The site on the oxetanocin A resistance protein from Erythrobacteraceae posed a problem of mixed chemistry: leucines and aromatic rings lay among arginines, lysines and acids, so a binder had to cover nonpolar surface while accommodating nearby charges. All structures and effects on binding described here came from a structure prediction model's assessment of the interface, and none was measured.

The target sequence was: MAPVLETRSDCSRCAALCCIAYPSQDMPGFSAAKAAGEPCPKLGKDGLCTIYEDRVEQGFAGCTRYECFGAGQHVVQQLFGGRDWREDRALLRPMIEAFLAMRPVSDLAYLAEKAMEAAPQDGLKEDLRQVGRELREIAGSLHTVRDSGRIARCERALRSIYASLDPAHLRKS

The starting design, a 64-residue minibinder, was: MRSDLDERDIRTAARRANHRFGDPTLESARRVVEEVREELDIDDENFFKDLFLYLFLVSARLRR

This is the structural model for those sequences.
């Protein structure tokens, strides 16, 4: 059985994957455009941000607020065994592709966690456990994480569960 | 909900996502969250998570 998905982001165990993965032209808080999957133009050769201290002043405030729900460290630690594209540049594209594939899985894992915390009826709890198990299996390998059909089924199941929840119970301090 | 975020704003954000992208995806919901954060000038890490959760909930209910 695959380990429980951690939805709390830990950037110290990540390889800056969100800095590389996302197209800045479609998101607020970025002054320079880049396509998805291309390295950020501010990323140095050593894999570090060249404007880290000045991101807001340089029009890159969006970098300081991105939330991946743990997708980044999952890719690095679980799917690539702790290997890092900064040590082996041939890994850059595979790691970015894995991150992009993993992100909806992490989104759904977070949403499933929140639905469970809302103390739903036992039938819904069982449905949530099934979704959680499937998400863990999807996230278990580079092959399965790309299975958009399995991910879409998890999303549909979770949407059905959310349609049954009392909105007042989803918000916990 | 946060005191400066109400149901009307969230419903408007959810409908904006649906209008712009047709059938909203997880990615379009994330984008709407960032646009709303910028528009309202809210810098609260829980705001993203709460609004993202609510957009998913509203999306799920509107598809009936």
């Amino acid at each position: 059985m695959a380990p429980v998905l951690e939805t709390r982001s830990d950037c110290s165990r990540c390889a800056a994957l969100c800095c590389i993965a996302y197209p800045s032209q479609d998101m607020p808080g970025f002054s320079a455009a880049k396509a998805a999957g291309e390295p950020c133009p501010k990323l140095g050769k050593d894999g570090l941000c060249t404007i880290y201290e000045d991101r807001v002043e340089q029009g890159f405030a969006g970098c300081t607020r991105y939330e991946c729900f743990g997708a980044g460290q999952h890719v690095v630690q679980q799917l690539f065994g702790g290997r890092d594209w900064r040590e082996d540049r041939a890994l850059l594209r595979p790691m970015i592709e894995a991150f992009l594939a993993m992100r909806p899985v992490s989104d759904l894992a977070y949403l499933a966690e929140k639905a469970m915390e809302a103390a739903p009826q036992d039938g819904l709890k069982e449905d949530l456990r099934q979704v959680g198990r499937e998400l863990r299996e999807i996230a278990g390998s580079l092959h399965t994480v790309r299975d958009s059909g399995r991910i879409a089924r998890c999303e549909r199941a979770l949407r059905s569960i959310y349609a049954s929840l009392d909105p007042a119970h989803l918000r916990k301090s | 909900m946060r005191s400066d975020l109400d149901e009307r704003d969230i419903r408007t954000a959810a409908r904006r996502a649906n209008h712009r992208f047709g059938d909203p995806t997880l990615e379009s919901a994330r984008r709407v969250v960032e646009e709303v954060r910028e528009e309202l000038d809210i810098d609260d890490e829980n705001f993203f998570k709460d609004l993202f959760l609510y957009l998913f909930l509203v999306s799920a209910r509107l598809r009936r």

Each trial edited the template, the best design up to that point. Edited residues belong to the binder, and the residues they touch to the target.

The first trial was Asp6→Thr/Ala29→Ile/Glu34→Arg. Only Glu34 had steady contacts, with target Met27 and Pro28. What these edits produced was tighter predicted binding, and all three entered the template. Ile29 grazed Arg159, Arg34 grazed Met27, and binder Glu7 gained a salt bridge to Arg171. These modest changes did not clearly explain the gain.

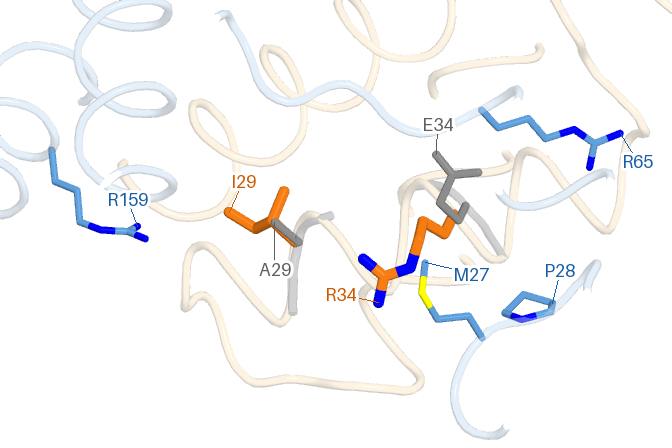
Glu34→Arg and Ala29→Ile near target Met27, Pro28, Arg65 and Arg159, with old side chains gray, new ones orange and target residues blue. These views use one predicted model apiece and draw its polar contacts as dashes; a bond that most other predictions lack is treated as absent in the text.

Asp41→Tyr/Ser59→Pro replaced a loop residue salt-bridged to target Arg65 and a third-helix serine hydrogen-bonded to Arg159. Were the binder to adopt them, the model indicated, it would lose affinity. Neither new residue held a contact, and binder Ala60 and Arg61 lost contacts too, perhaps because proline distorted the helix.

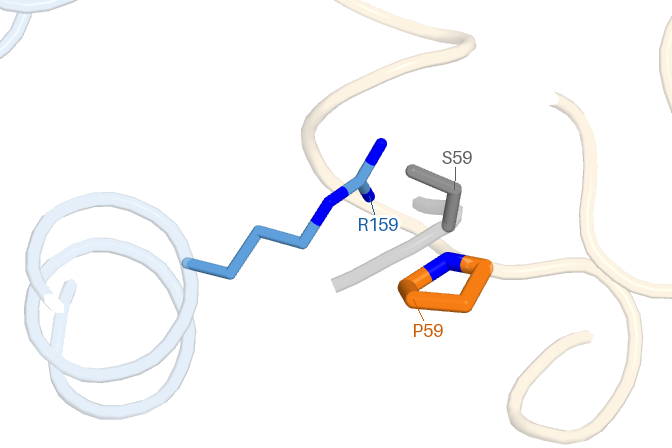
Ser59→Pro beside target Arg159.

Phe52→Lys/Phe56→Gly concerned two third-helix rings, the first lying against target Phe69, Asp107, Tyr110 and Leu111, the second against Leu111, Leu158, Arg159 and Tyr162. The model's estimate was that binding weakened greatly. It could not place the binder reliably, presumably because neither a charged chain nor glycine could cover this largely nonpolar surface.

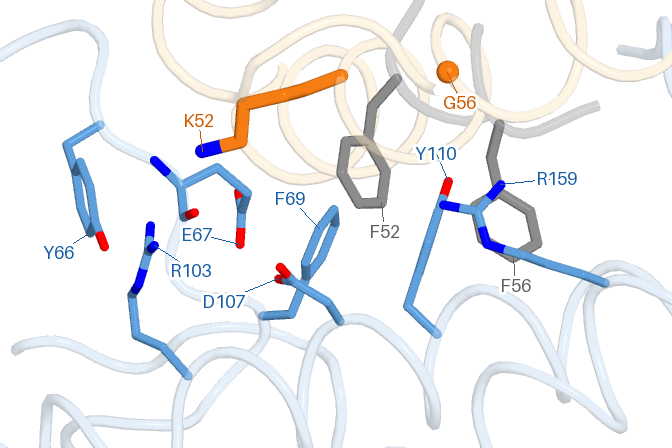
Phe52→Lys/Phe56→Gly, overlaid on the template's pose, with target Phe69, Asp107, Tyr110 and Arg159.

In Ile42→Val/Ser59→Arg, the isoleucine had brushed target Arg65 and the serine had bonded to Arg159. If these edits were introduced, binding was expected to weaken. Val42 kept its light contact, whereas Arg59 set a positive charge beside Arg159, a likely repulsion in place of a hydrogen bond.

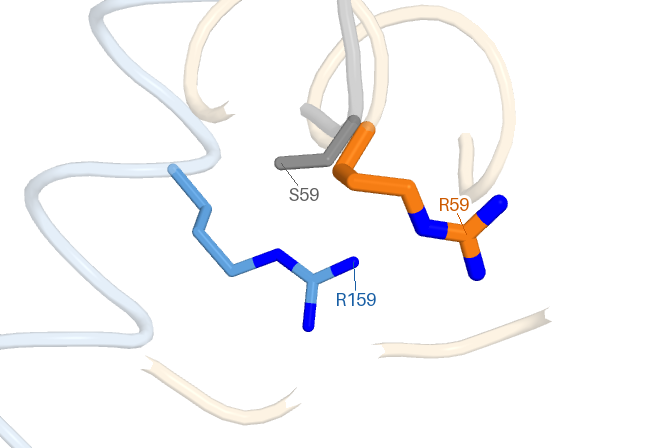
Ser59→Arg beside target Arg159.

Glu7→Asp/Leu26→Arg shortened the acid paired with target Arg171 and replaced a second-helix leucine resting on Pro104, Leu108 and Glu155. The predicted interface was far worse than the template's, and no dependable binding mode emerged. Forcing a charge against proline and leucine seemed the likelier cause.

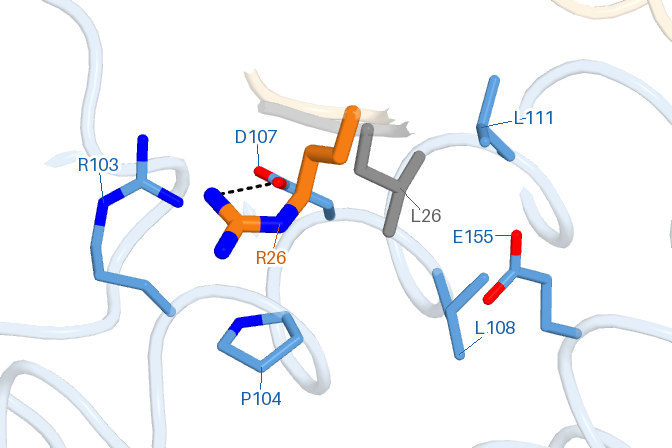
Leu26→Arg among target Pro104, Asp107, Leu108 and Glu155.

Arg30→Tyr/Asp41→Gly/Ser59→Ala altered three polar residues. Arg30 had paired with target Asp107, lain against the like-charged Arg103 and bonded to the Glu67 backbone; Asp41 and Ser59 had held Arg65 and Arg159. What resulted was weaker computed binding. Tyr30 met Tyr66 and kept the backbone bond, but both salt bridges and the serine's hydrogen bond disappeared, and any of these losses could have contributed.

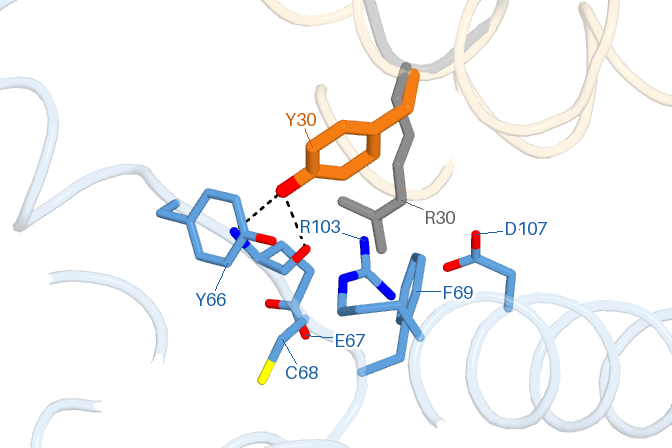
Arg30→Tyr near target Tyr66, Glu67, Arg103 and Asp107.

In Glu27→Val/Arg61→Tyr, the glutamate had paired with target Arg103, while the arginine had touched Pro167 and bonded to the backbones of Ala163 and Leu165. Adopting the edits would, by prediction, cost affinity. Val27 held no contact, and Tyr61 rested on Ala163 and Pro167 with only the Leu165 bond. The added packing apparently did not repay the lost polar interactions.

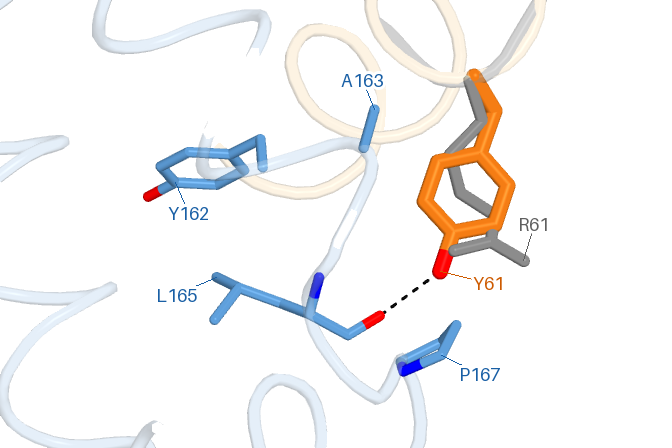
Arg61→Tyr near target Ala163, Leu165 and Pro167.

Phe48→His/Lys49→Arg changed two residues early in the third helix, both lying against target Glu67 and Phe69, with the lysine also reaching Tyr110. The model's judgment was that binding strengthened, and both edits joined the template. His48 retained Glu67. Arg49 lay against Arg8, Phe69 and Tyr110 and bonded to the Thr7 backbone, while binder Glu45 and Asn46 engaged Arg8. This wider polar network plausibly outweighed the proximity of two arginines.

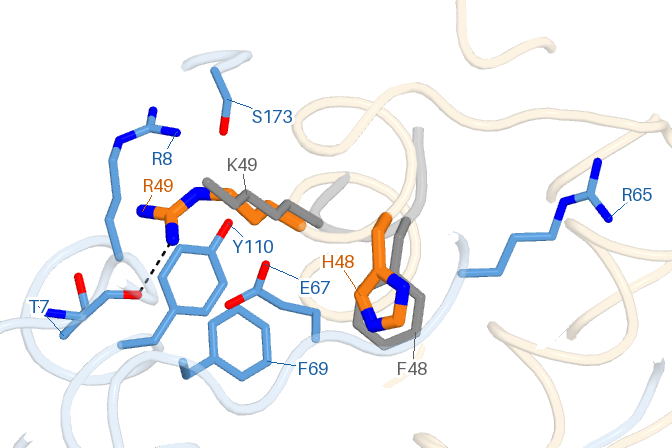
Phe48→His/Lys49→Arg with target Thr7, Arg8, Glu67, Phe69 and Tyr110.

Pro24→Asp/Arg30→Ile replaced a loop proline whose backbone bonded to target Arg159, and the arginine paired with Asp107. If both were introduced, binding was predicted to weaken sharply. The new residues only grazed those partners. Since aspartate also has a backbone carbonyl, the lost bond suggested a loop that had shifted without proline's rigidity, although Ile30 might have shared responsibility.

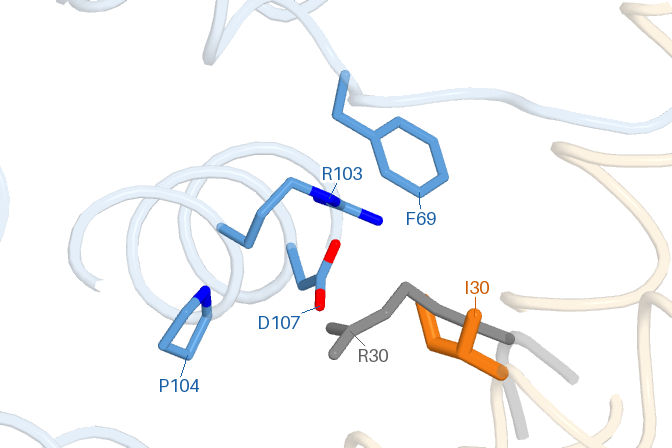
Arg30→Ile near target Arg103 and Asp107.

Thr25→Ser/Glu39→Asp involved a threonine that skimmed target Arg159 and a glutamate without a steady partner. The modelled interface was about as good as the template's, which was retained. Ser25 still skimmed Arg159 and Asp39 remained free, as might be expected of conservative edits at the periphery.

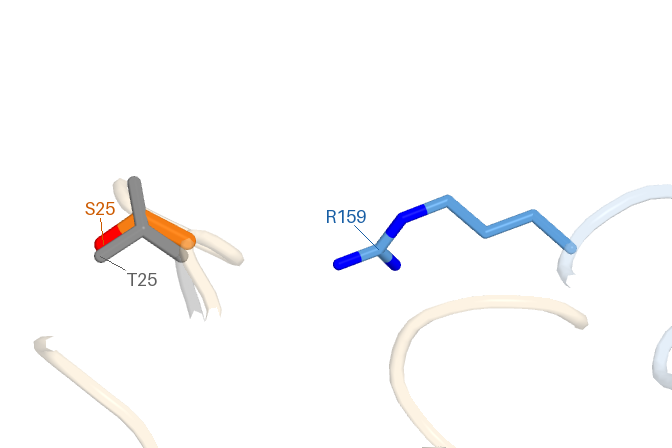
Thr25→Ser beside target Arg159.

Leu26→Ala/Arg30→Lys/Phe56→His changed the leucine on target Pro104 and Leu108, the arginine at Asp107, and the ring between Leu111 and Tyr162. What they produced was much weaker predicted binding, with the binder's placement uncertain. Shrinking one nonpolar anchor while making another polar probably undermined both patches.

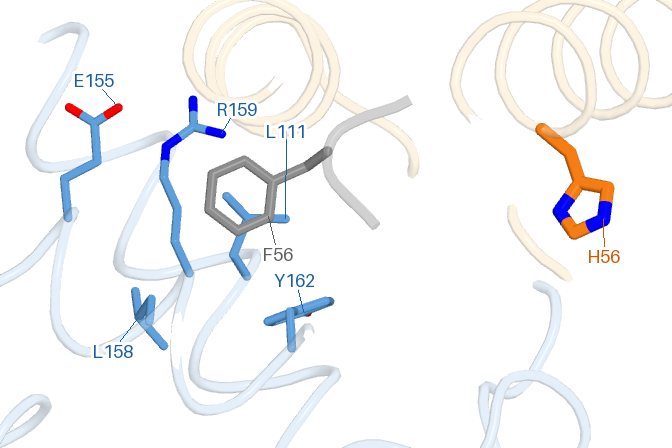
Phe56→His, overlaid on the template's pose, with target Leu111, Leu158, Arg159 and Tyr162.

Phe56→Thr/Arg64→Gln replaced the same ring and the terminal arginine, which touched target Ala163. Were the binder to take these on, the computed result would be a severe loss of binding. No convincing complex formed, probably because threonine was too small and polar to cover Leu111 and Leu158.

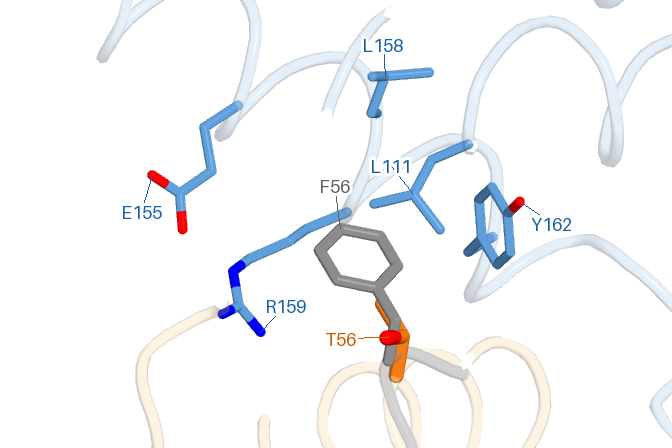
Phe56→Thr among target Leu111, Leu158, Arg159 and Tyr162.

In Asp50→Leu/Leu53→Phe, the aspartate had touched target Lys172 and hydrogen-bonded to Ser173, and the leucine had contacted Lys114, Tyr162 and Leu170. The model's estimate was far weaker binding, without a trustworthy arrangement of the chains. Leucine's side chain could not supply those hydrogen bonds, and a rigid ring may have crowded position 53.

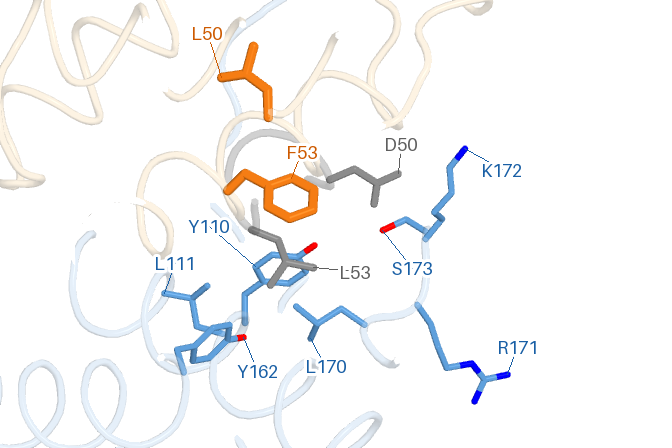
Asp50→Leu/Leu53→Phe, overlaid on the template's pose, with target Tyr162, Leu170, Lys172 and Ser173.

Arg49→Tyr/Ala60→Asp replaced the arginine spanning target Thr7, Arg8, Phe69 and Tyr110, and an alanine tucked against Arg159 and Tyr162. With these introduced, binding was expected to decline. Tyr49 preserved the contacts and added a bond to Glu67, but Asp60 scarcely reached Arg159, and binder Glu45 lost its salt bridge to Arg8. A carboxylate may have fitted poorly in the alanine's close quarters.

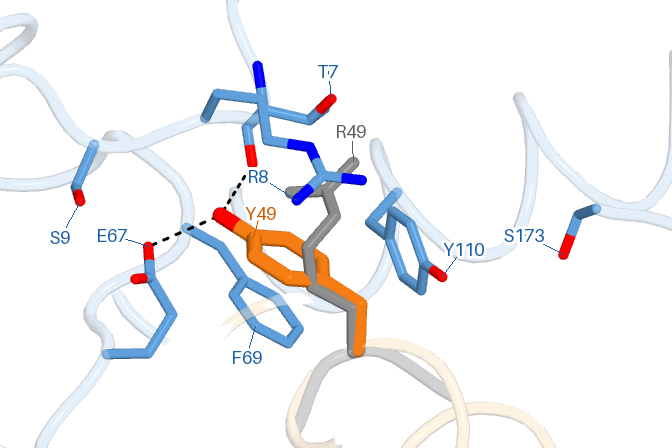
Arg49→Tyr with target Thr7, Arg8, Glu67, Phe69 and Tyr110.

Phe52→Asp/Ala60→Val altered the ring resting on target Phe69, Asp107, Tyr110 and Leu111, along with that same alanine. The predicted interface fell far below the template's, and no reliable placement was found. Aspartate would have removed nonpolar cover and faced the like charge of Asp107, and valine's bulk may have added strain.

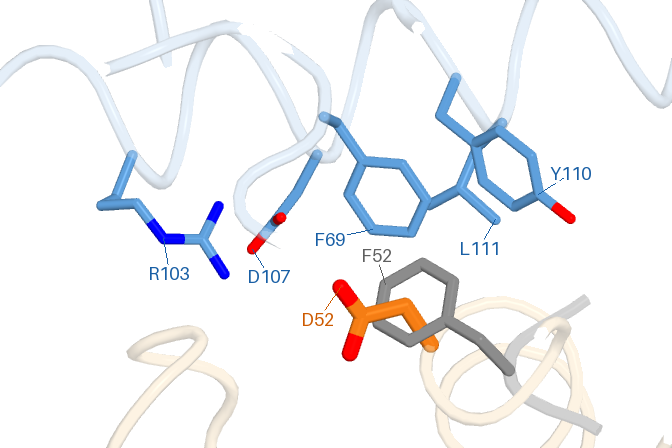
Phe52→Asp among target Phe69, Asp107, Tyr110 and Leu111.

Thr25→Ser/Leu53→Ile revisited the threonine near target Arg159 and the leucine on Lys114, Tyr162 and Leu170. What this pair produced was weaker modelled binding. Ile53 added a contact with Tyr110, but the binder's bonds to Thr7 and Arg8 were lost. Because Ser25 had been tolerated earlier, isoleucine was the likelier cause, its branching near the backbone perhaps displacing the helix.

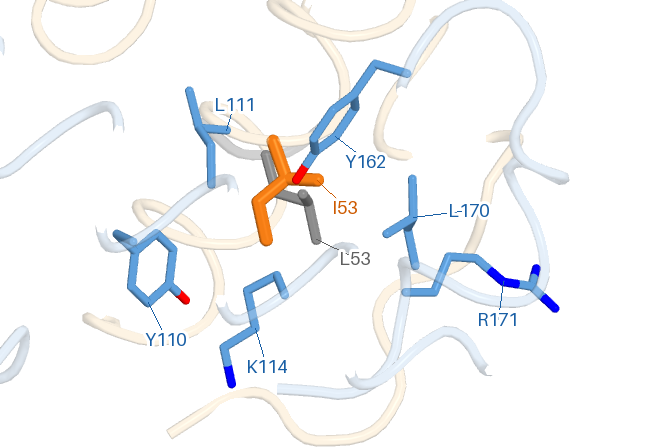
Leu53→Ile among target Tyr110, Lys114, Tyr162 and Leu170.

In Glu38→Arg/Arg64→Met, the glutamate had touched target Pro28 and paired with Arg65, and the arginine had touched Ala163. Adopting both would leave predicted binding essentially unchanged, so the template stood. The Pro28 and Ala163 contacts survived, and the lost salt bridge, possibly exposed to solvent, appeared to matter little.

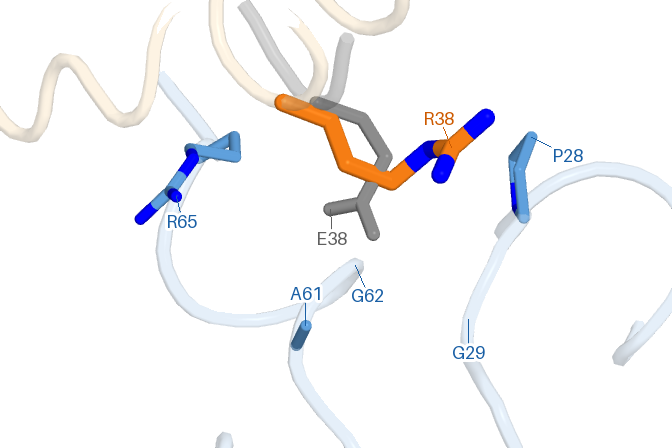
Glu38→Arg near target Pro28 and Arg65.

Arg30→Ser/Leu53→Met replaced the arginine lying against target Arg103 and Asp107, and the leucine on Lys114, Tyr162 and Leu170. The model's judgment was that binding strengthened, and both edits were kept. Met53 retained leucine's partners and added Tyr110 and Leu111, suggesting that a flexible, unbranched chain fitted better than isoleucine or phenylalanine. Ser30 made only faint contact, giving up the salt bridge but also the like-charge approach to Arg103. Neither edit could be credited alone.

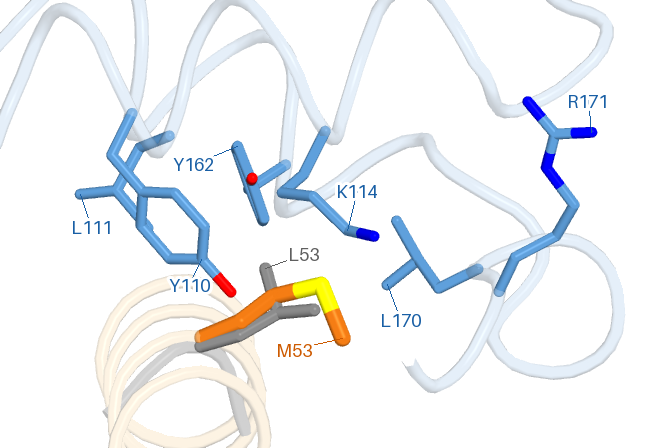
Leu53→Met among target Tyr110, Leu111, Lys114, Tyr162 and Leu170.

This design was the best overall, with a confidently modelled interface and far better predicted binding than the start. It carried Asp6→Thr/Ala29→Ile/Arg30→Ser/Glu34→Arg/Phe48→His/Lys49→Arg/Leu53→Met.

Its sequence was: MRSDLTERDIRTAARRANHRFGDPTLESISRVVREVREELDIDDENFHRDLFMYLFLVSARLRR

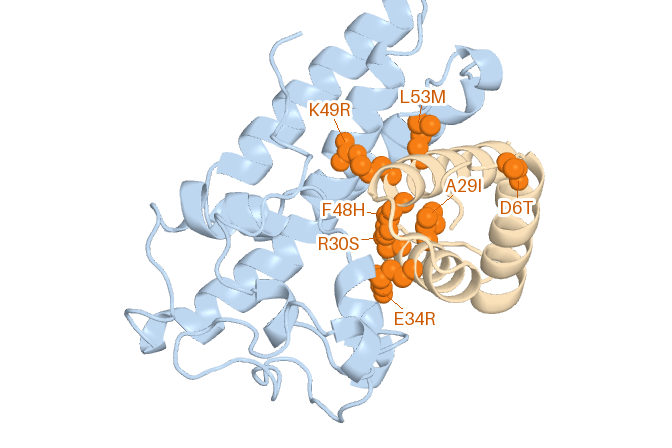
The final complex, with the target pale blue, the binder pale orange and side chains differing from the start as orange spheres.

Although edits were always tested in combination, the predictions favored a nonpolar core: phenylalanines at binder positions 52 and 56 flanking target Leu111, methionine at 53, leucine at 26 against Pro104 and Leu108, and a small alanine at 60. Around it they favored binder Arg49 near target Thr7 and Tyr110, Asp50 at Ser173, Ser59 and the Pro24 backbone at Arg159, and Arg61 at the Leu165 backbone. Binder positions 25, 38, 39 and 64 tolerated the changes tried, and position 30 did not need its salt bridge. The predictions argued against charged, polar or undersized residues at 26, 52 and 56, isoleucine or a ring at 53, larger side chains at 60, and proline or a positive charge at 59.